Editing a nanobody against a DUF4426 protein

The target was a DUF4426 domain-containing protein from Cytophagales, possibly a single domain of it: MQIARQFLLAVLGGKYDDAYRMLAPEVKVSVSPVRFRAAAEPIYRQGQQRGAGIDLYRLGLRIGENDQVRWFYAFTFKSDSLVKAPQQLDVSFRDSAATGVLEFRMVPPAAESSPGSPR

The starting nanobody, numbered sequentially rather than by an antibody scheme, was: QVQLVESGGGLVQAGDSLRLACAASGITLSTYDVGWFRQAPGKEREYIARIFDNGNSTYYADSVKGRYTISRDNAKNTAYLQMNSLKPEDTANYYCAATQIVSKYPRRDLYEYWGQGTQVTVSS

Here is the predicted structure of the unmutated complex.
Amino acid sequence: MQIARQFLLAVLGGKYDDAYRMLAPEVKVSVSPVRFRAAAEPIYRQGQQRGAGIDLYRLGLRIGENDQVRWFYAFTFKSDSLVKAPQQLDVSFRDSAATGVLEFRMVPPAAESSPGSPR
Amino acid sequence: QVQLVESGGGLVQAGDSLRLACAASGITLSTYDVGWFRQAPGKEREYIARIFDNGNSTYYADSVKGRYTISRDNAKNTAYLQMNSLKPEDTANYYCAATQIVSKYPRRDLYEYWGQGTQVTVSS
């Protein structure tokens, strides 16, 4: 949890080099710093509009295809505390030790499922 | 507006090769991962290949590993899927997809943009 919060605060503060260093080594070999900044910029922009204050909303374990396991921490903005559908930010790890970031995203609302996706 | 347009599908015989292309407009593909998916009639969509923005890191599903090769040409804003040794069970609608979401996990729910698909039919 500590790394997940530190990672998001670095992104929200525009400290992209600090955030990039928190990625797991196997992610860094596949994802360039330029690509990382492009992926992180929408989160940074939301923090500029909403304030950088975040709270842990949920944590858990997801088991995906081929027994892929993700430990995730879900955060919401403090500024969204009174809204019904707050913007969720997820950070995922290999396990509960949570030492290197394997995935991060703004979670889309269910109504924005990819248009044109095959069922 | 973002568009991904697949091309190169068609009717071929078992053992043949095909090369699919995925041309992007409205985004600069060089900061995106590209994935290929396929869906046969009555089946769920299968995630079959991924290429990361660095072009050297890839993923292949076991069903296509060794027969399919994903590649990209960022100067042409296009990704490709080379399909060799095609089998009748490879018959499907093939879709490309793109995402900027950083993840090591090969999951279909990561993908933000999708093409409309191109049909590949492999006769025995």
């Amino acid at each position: 949890m500590q790394i997940a919060r530190q990672f998001l605060l670095a992104v929200l503060g525009g400290k992209y080099d600090d955030a990039y260093r928190m990625l797991a080594p196997e992610v860094k070999v596949s994802v360039s710093p330029v690509r990382f900044r492009a992926a992180a910029e929408p989160i940074y922009r939301q923090g500029q509009q909403r304030g950088a204050g975040i709270d842990l909303y949920r944590l858990g374990l997801r088991i995906g295809e081929n027994d892929q396991v993700r430990w995730f921490y879900a955060f919401t903005f403090k500024s969204d505390s009174l809204v019904k559908a707050p913007q969720q930010l997820d950070v995922s790890f290999r396990d509960s030790a949570a030492t290197g970031v394997l995935e991060f995203r703004m979670v889309p609302p269910a109504a924005e499922s990819s248009p044109g996706s095959p069922r | 507006q973002v568009q991904l347009v697949e091309s190169g599908g068609g009717l071929v015989q078992a053992g043949d090769s095909l090369r699919l292309a995925c041309a992007a407009s409205g985004i600069t593909l060089s900061t995106y991962d590209v994935g290929w998916f396929r869906q046969a009639p009555g089946k769920e969509r299968e995630y079959i290949a991924r290429i990361f923005d660095n072009g050297n890191s890839t993923y292949y599903a076991d069903s296509v590993k060794g027969r399919y090769t994903i590649s990209r040409d960022n100067a042409k804003n296009t990704a490709y899927l080379q399909m060799n040794s095609l089998k009748p069970e490879d018959t499907a609608n093939y879709y490309c997809a793109a995402t900027q979401i950083v993840s090591k996990y090969p999951r279909r729910d990561l993908y933000e943009y999708w093409g409309q698909g191109t049909q590949v039919t492999v006769s025995s």

All structures and binding outcomes here came from computed predictions, not measurements.

The first step was V102M/K104L, in the binder's CDR3. V102 had rested against target V31 and F104, and K104 against target L102, with backbone hydrogen bonds joining them to target F104 and L102 respectively. For this pair, predicted binding was far lower than for the starting design. No reliable bound pose emerged. A longer side chain at 102 may have disrupted the backbone pairing, but the two edits could not be judged separately.

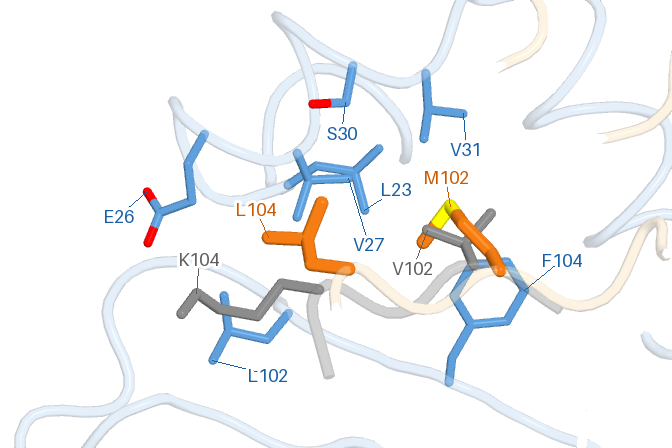
V102M/K104L near target V27, V31, L102 and F104, with old side chains in gray, new ones in orange and target residues in blue. Throughout, dashed lines are the polar contacts of just the one model drawn; the description keeps to bonds found in a majority of the models.

Next came S57A in CDR2, where the serine had touched and hydrogen-bonded to target S30. Once it was introduced, the binder was predicted to be neither tighter nor weaker. Alanine made no lasting contact, and binder D53 lost a hydrogen bond to target S32. The serine's bond was apparently dispensable, and the starting design remained the current lead.

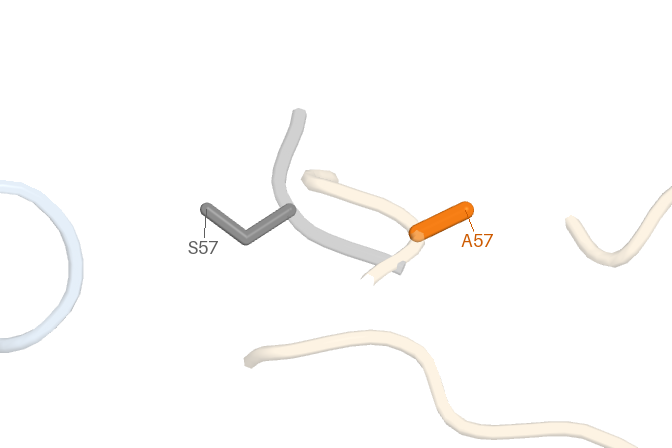
S57A, with the old binder laid onto the new pose and no target residue near enough to draw.

The third step was T31I/Q100L. In CDR1, T31 had only grazed target V34, R35 and A38; in CDR3, Q100 had contacted target A38 and bonded through its backbone to target R35. Predicted binding after these edits was better than that of the current lead, and both were carried forward. I31 settled against R35, while L100 retained the glutamine's contacts. Nonpolar side chains plausibly suited the alanine and the arginine's hydrocarbon stem on this helix, though neither edit could be credited alone.

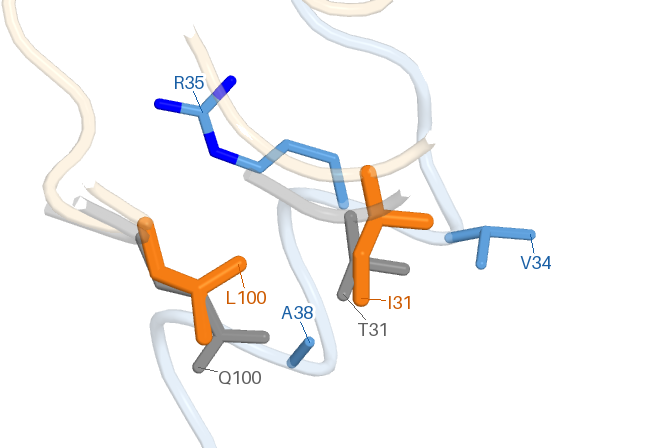
T31I/Q100L beside target V34, R35 and A38.

K104M replaced a lysine that lay against target E26 and L102 and paired with the L102 backbone. For K104M, predicted binding was higher, and the edit was kept. Methionine preserved those contacts and also reached target V27, while binder Y105 gained contact with target E103. A flexible, uncharged chain probably fitted between the target's valine and leucine better than one ending in a charge.

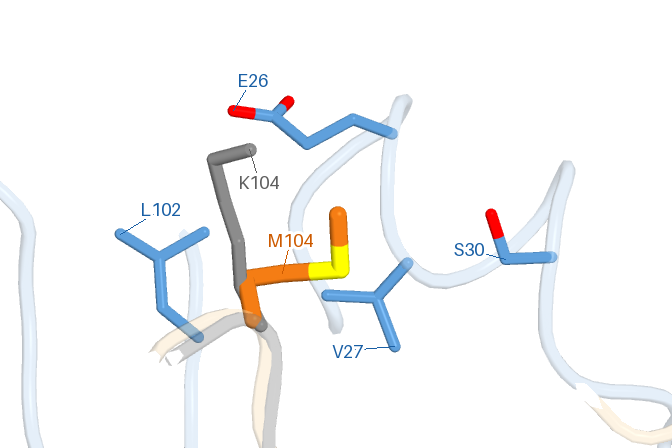
K104M among target E26, V27, S30 and L102.

L100F changed the leucine that now touched target A38 and A39 and bonded through its backbone to target R35. With it, the binder became weaker in the prediction, so leucine stayed. The ring held the same contacts and extended to target P42, but binder D53 lost its bond to the backbone of target S32. The extra bulk may have shifted the neighboring loop: a wider contact need not be a better fit.

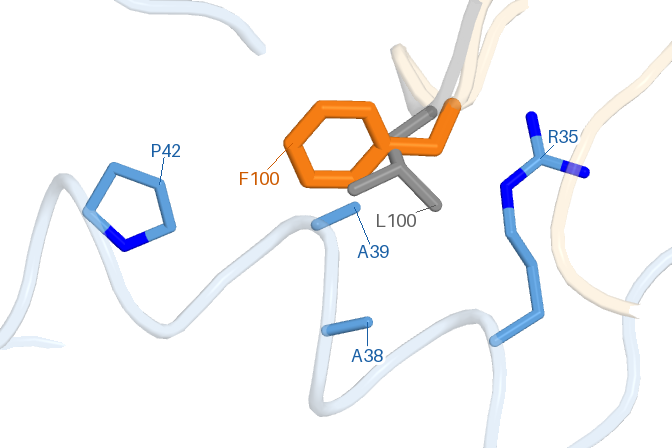
L100F beside target R35, A38, A39 and P42.

In CDR2, F52L removed a ring that had rested on target S30 and V31. Modelled binding afterward was worse than that of the current lead. Leucine merely brushed S30, and hydrogen bonds from binder D53 to target S32 and from binder S57 to target S30 disappeared. The phenylalanine, which was retained, likely both covered this patch and positioned its polar neighbors.

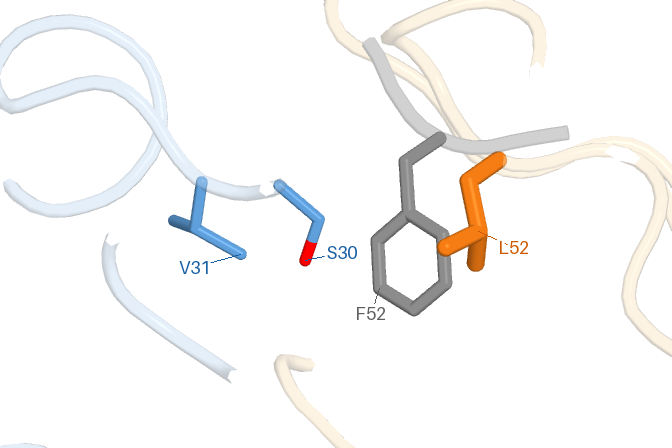
F52L next to target S30 and V31.

M104E put an acid in place of the methionine that contacted target E26, V27 and L102. For this edit, predicted binding was much lower, and it was dropped. Glutamate kept the backbone pairing and formed a salt bridge with target R70, but left E26 and V27; binder F52 also lost target V31. The bridge apparently could not repay the loss of nonpolar contact, and the nearby acid of E26 may have repelled the new charge.

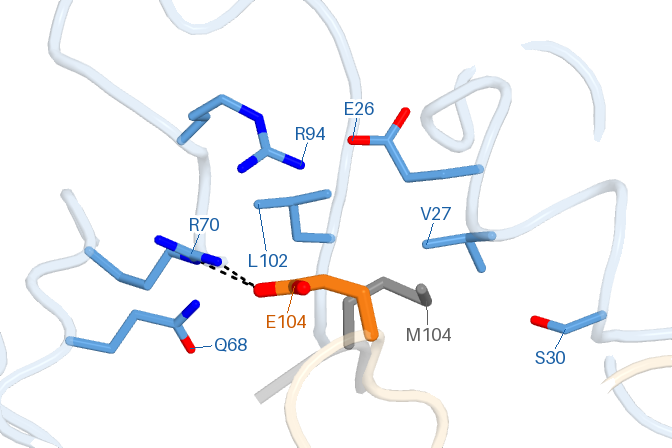
M104E among target E26, V27, R70 and L102.

S57R returned to the serine that hydrogen-bonded to target S30. Once arginine was introduced, the binder was expected to be no tighter or weaker, and the current lead stood. Arginine leaned on S30 without the hydrogen bond, and binder F52 lost contact with target V31. Tolerance of both alanine and arginine suggested an undemanding position at the rim.

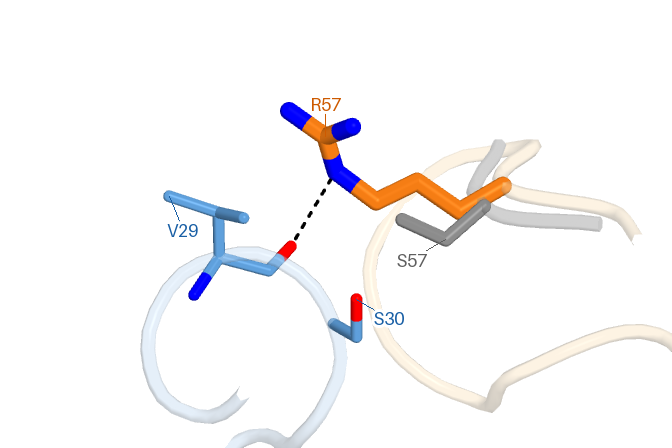
S57R beside target V29 and S30.

Y59G removed a CDR2 tyrosine that had no persistent contact with the target. Computed binding after the edit was better than that of the current lead, and glycine was carried forward. It made no contact either, but binder N54 gained a backbone-to-backbone hydrogen bond with target S30, while binder L100 and Y105 lost target A39 and E103 respectively. The effect was presumably indirect, perhaps a resettling of CDR2; the contacts did not establish the cause.

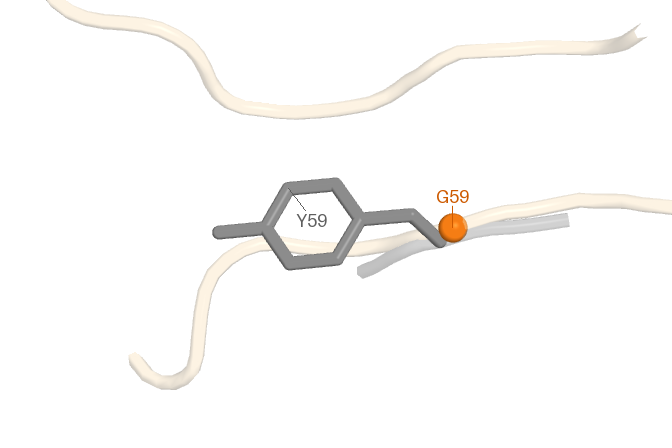
Y59G, with no target residue close enough to be shown.

The next step combined L100F/R107K. L100 had touched target A38 and bonded to target R35, while binder R107 had formed a salt bridge with target E103, close to the like charges of target R70 and R105. For the pair, predicted binding was far lower, and neither was kept. F100 added target A39. K107 lay against target G64 and E65, still near R70 but without the bridge, and binder D109 lost its bridge to target R105. Disruption of this charged network may have contributed, although L100F had already been unfavorable alone.

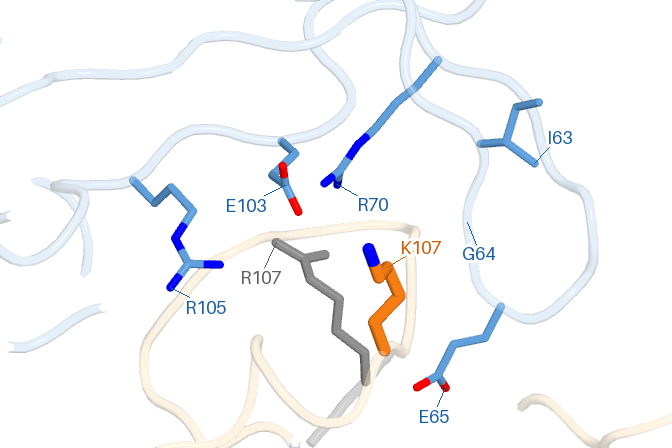
R107K amid target G64, E65, R70, E103 and R105.

Y105E replaced a CDR3 tyrosine that lay across target Q68, R70 and L102 and hydrogen-bonded to the backbone of target F93. Once it was introduced, the binder became weaker in the model, so tyrosine stayed. Glutamate bridged to R70 and bonded to the backbone of target E65, but sat near the like charge of target E103. Binder M104 lost both its contact and its backbone pairing with target L102. The ring had probably helped seat this stretch of the loop.

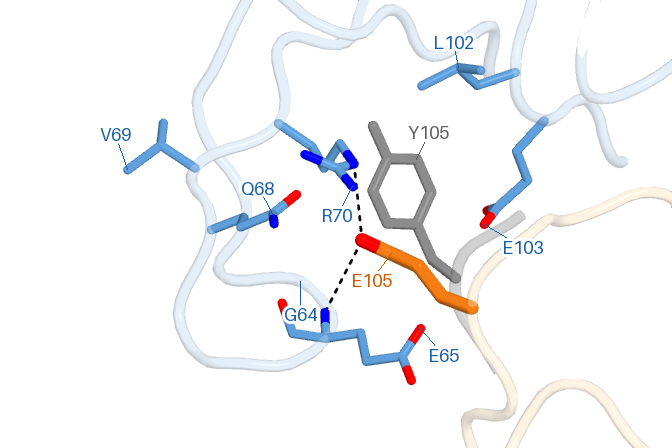
Y105E near target G64, E65, R70, L102 and E103.

V102A shortened the valine that sat against target V31 and F104 and paired with the latter's backbone. Predicted binding after this edit was far worse than that of the current lead, and it was discarded. No dependable complex was found. Alanine probably left a nonpolar space unfilled and supported strand-like pairing less well than a branched valine. With the earlier methionine variant, this suggested a tight size requirement, though only alanine was tested alone.

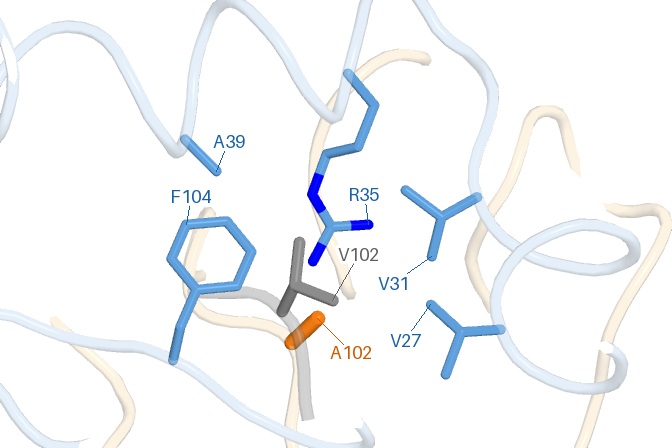
V102A laid onto the earlier design's pose, with target V27, V31, R35, A39 and F104.

Y105L offered a nonpolar substitute for the tyrosine spanning target Q68, R70 and L102. For Y105L, computed binding was much lower, and the current lead was unchanged. Leucine touched Q68 and R70 but lost L102 and the bond to target F93. Backbone bonds from binder M104 to target L102 and from binder N54 to target S30 also vanished. Hydrophobicity alone seemed insufficient without the reach of a flat ring.

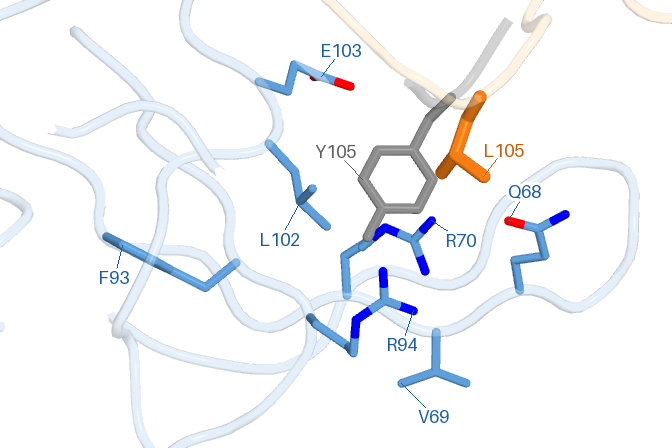
Y105L among target Q68, R70, F93 and L102.

D33N neutralized a CDR1 aspartate that only skimmed target R35 in the current lead. With it, the binder was predicted to be far weaker, and aspartate was retained. Asparagine likewise skimmed R35; binder F52 lost target V31 and binder Y105 gained target E103. These changes did not explain so large a drop. D33 had formed a salt bridge with R35 in the starting design, so its charge may still have mattered.

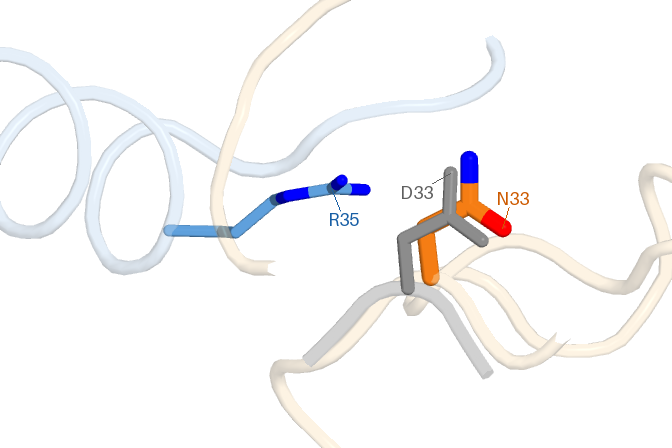
D33N beside target R35.

M104F placed a ring where methionine met target E26, V27 and L102. Predicted binding afterward was worse than that of the current lead, so methionine stayed. Phenylalanine kept E26, L102 and the backbone pairing but missed V27, and binder Y105 lost its bond to target F93. Of the residues tried singly here, only methionine reached V27, probably because its slender chain could bend into place.

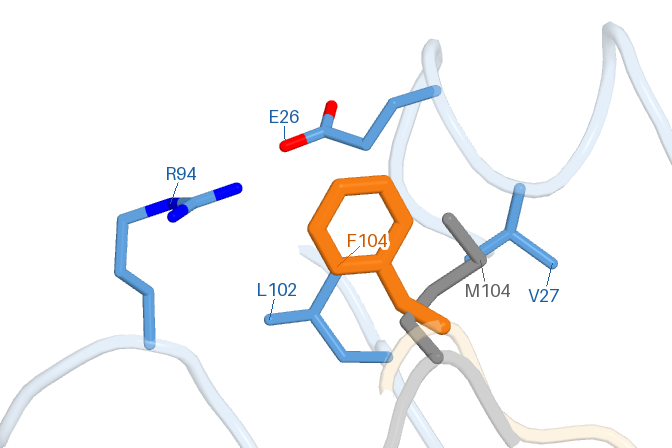
M104F near target E26, V27, R94 and L102.

D109K reversed the charge of a CDR3 aspartate that held target R105 by a salt bridge and a backbone hydrogen bond. For D109K, predicted binding was steady, and the edit was not adopted. Lysine made only glancing contact with target R105 and E112, while binder L110 came to rest on R105. The bridge may have been worth little, or the leucine may have compensated.

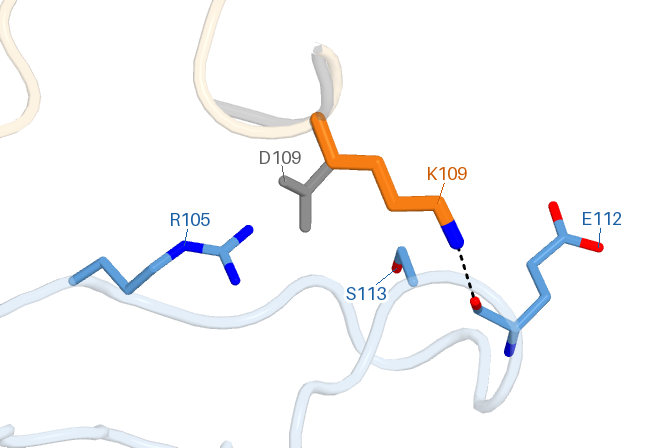
D109K near target R105, E112 and S113.

The next step was D53T/Y105F. In CDR2, D53 had hydrogen-bonded to target S32 and bridged to target R35; Y105 had covered target Q68, R70 and L102 and bonded to target F93. Once both were introduced, the binder was modelled as neither tighter nor weaker, and the current lead stood. T53 merely lay against R35, which now bridged to binder D33. F105 lacked the F93 bond but extended its contacts to target R94 and E103. The ring seemed to matter more than its hydroxyl, although the edits might have offset each other.

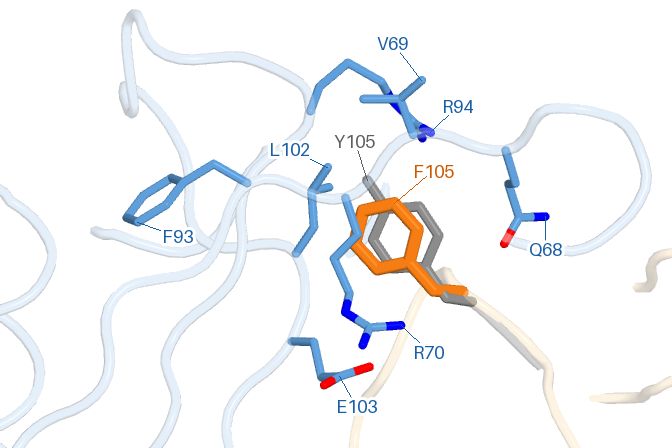
Y105F among target Q68, R70, R94, L102 and E103.

Y32H/Y105W changed a CDR1 tyrosine that grazed target R35, along with the tyrosine lying on target Q68, R70 and L102. Expected binding after these edits was on par with that of the current lead, and neither was kept. H32 also only grazed R35. W105 left Q68 but covered target R70, S92, F93, L102 and E103. This again suggested room for different aromatic rings, though tryptophan was not tested alone.

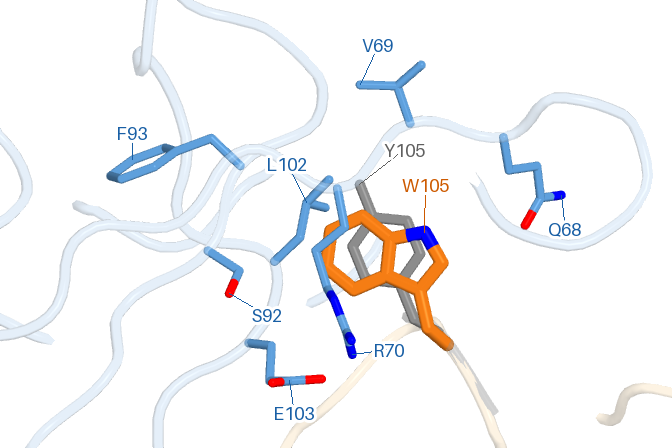
Y105W among target R70, S92, F93, L102 and E103.

The best design overall carried T31I/Y59G/Q100L/K104M. It had a confidently modelled interface and was predicted to bind far better than the start: QVQLVESGGGLVQAGDSLRLACAASGITLSIYDVGWFRQAPGKEREYIARIFDNGNSTGYADSVKGRYTISRDNAKNTAYLQMNSLKPEDTANYYCAATLIVSMYPRRDLYEYWGQGTQVTVSS

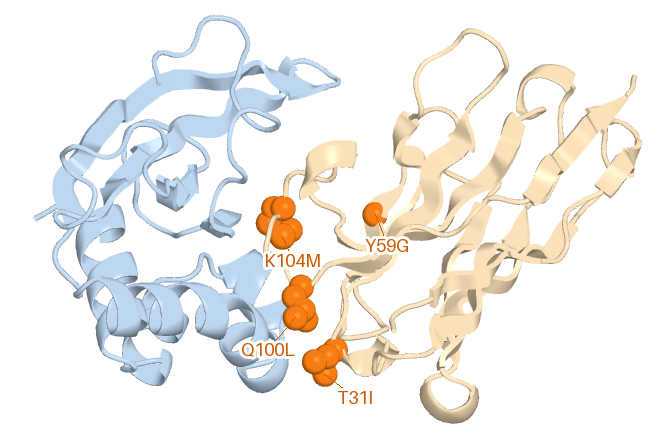
The final complex, with the target pale blue, the binder pale orange and side chains that differ from the start as orange spheres.

For this target, the predictions favored a CDR3 paired by its backbone with target L102 and F104. Along it, they favored valine at binder 102 against target V31 and F104, flexible methionine at 104 reaching target V27, and an aromatic ring at 105 across target R70 and L102. At the helix bearing target R35 and A38, they favored the pair of I31 and L100 and the negative charge of binder D33. In CDR2 they favored F52 over target S30 and V31, with glycine at 59 acting indirectly. Binder R107 appeared worth keeping opposite target E103, on less direct evidence, while binder positions 57 and 109 tolerated change.

The predictions argued against shrinking binder 102, placing phenylalanine at 100 or 104, replacing the rings at 52 or 105 with leucine, and neutralizing D33. They also disfavored glutamate at binder 104 or 105, where a salt bridge to target R70 came at the expense of close nonpolar fit.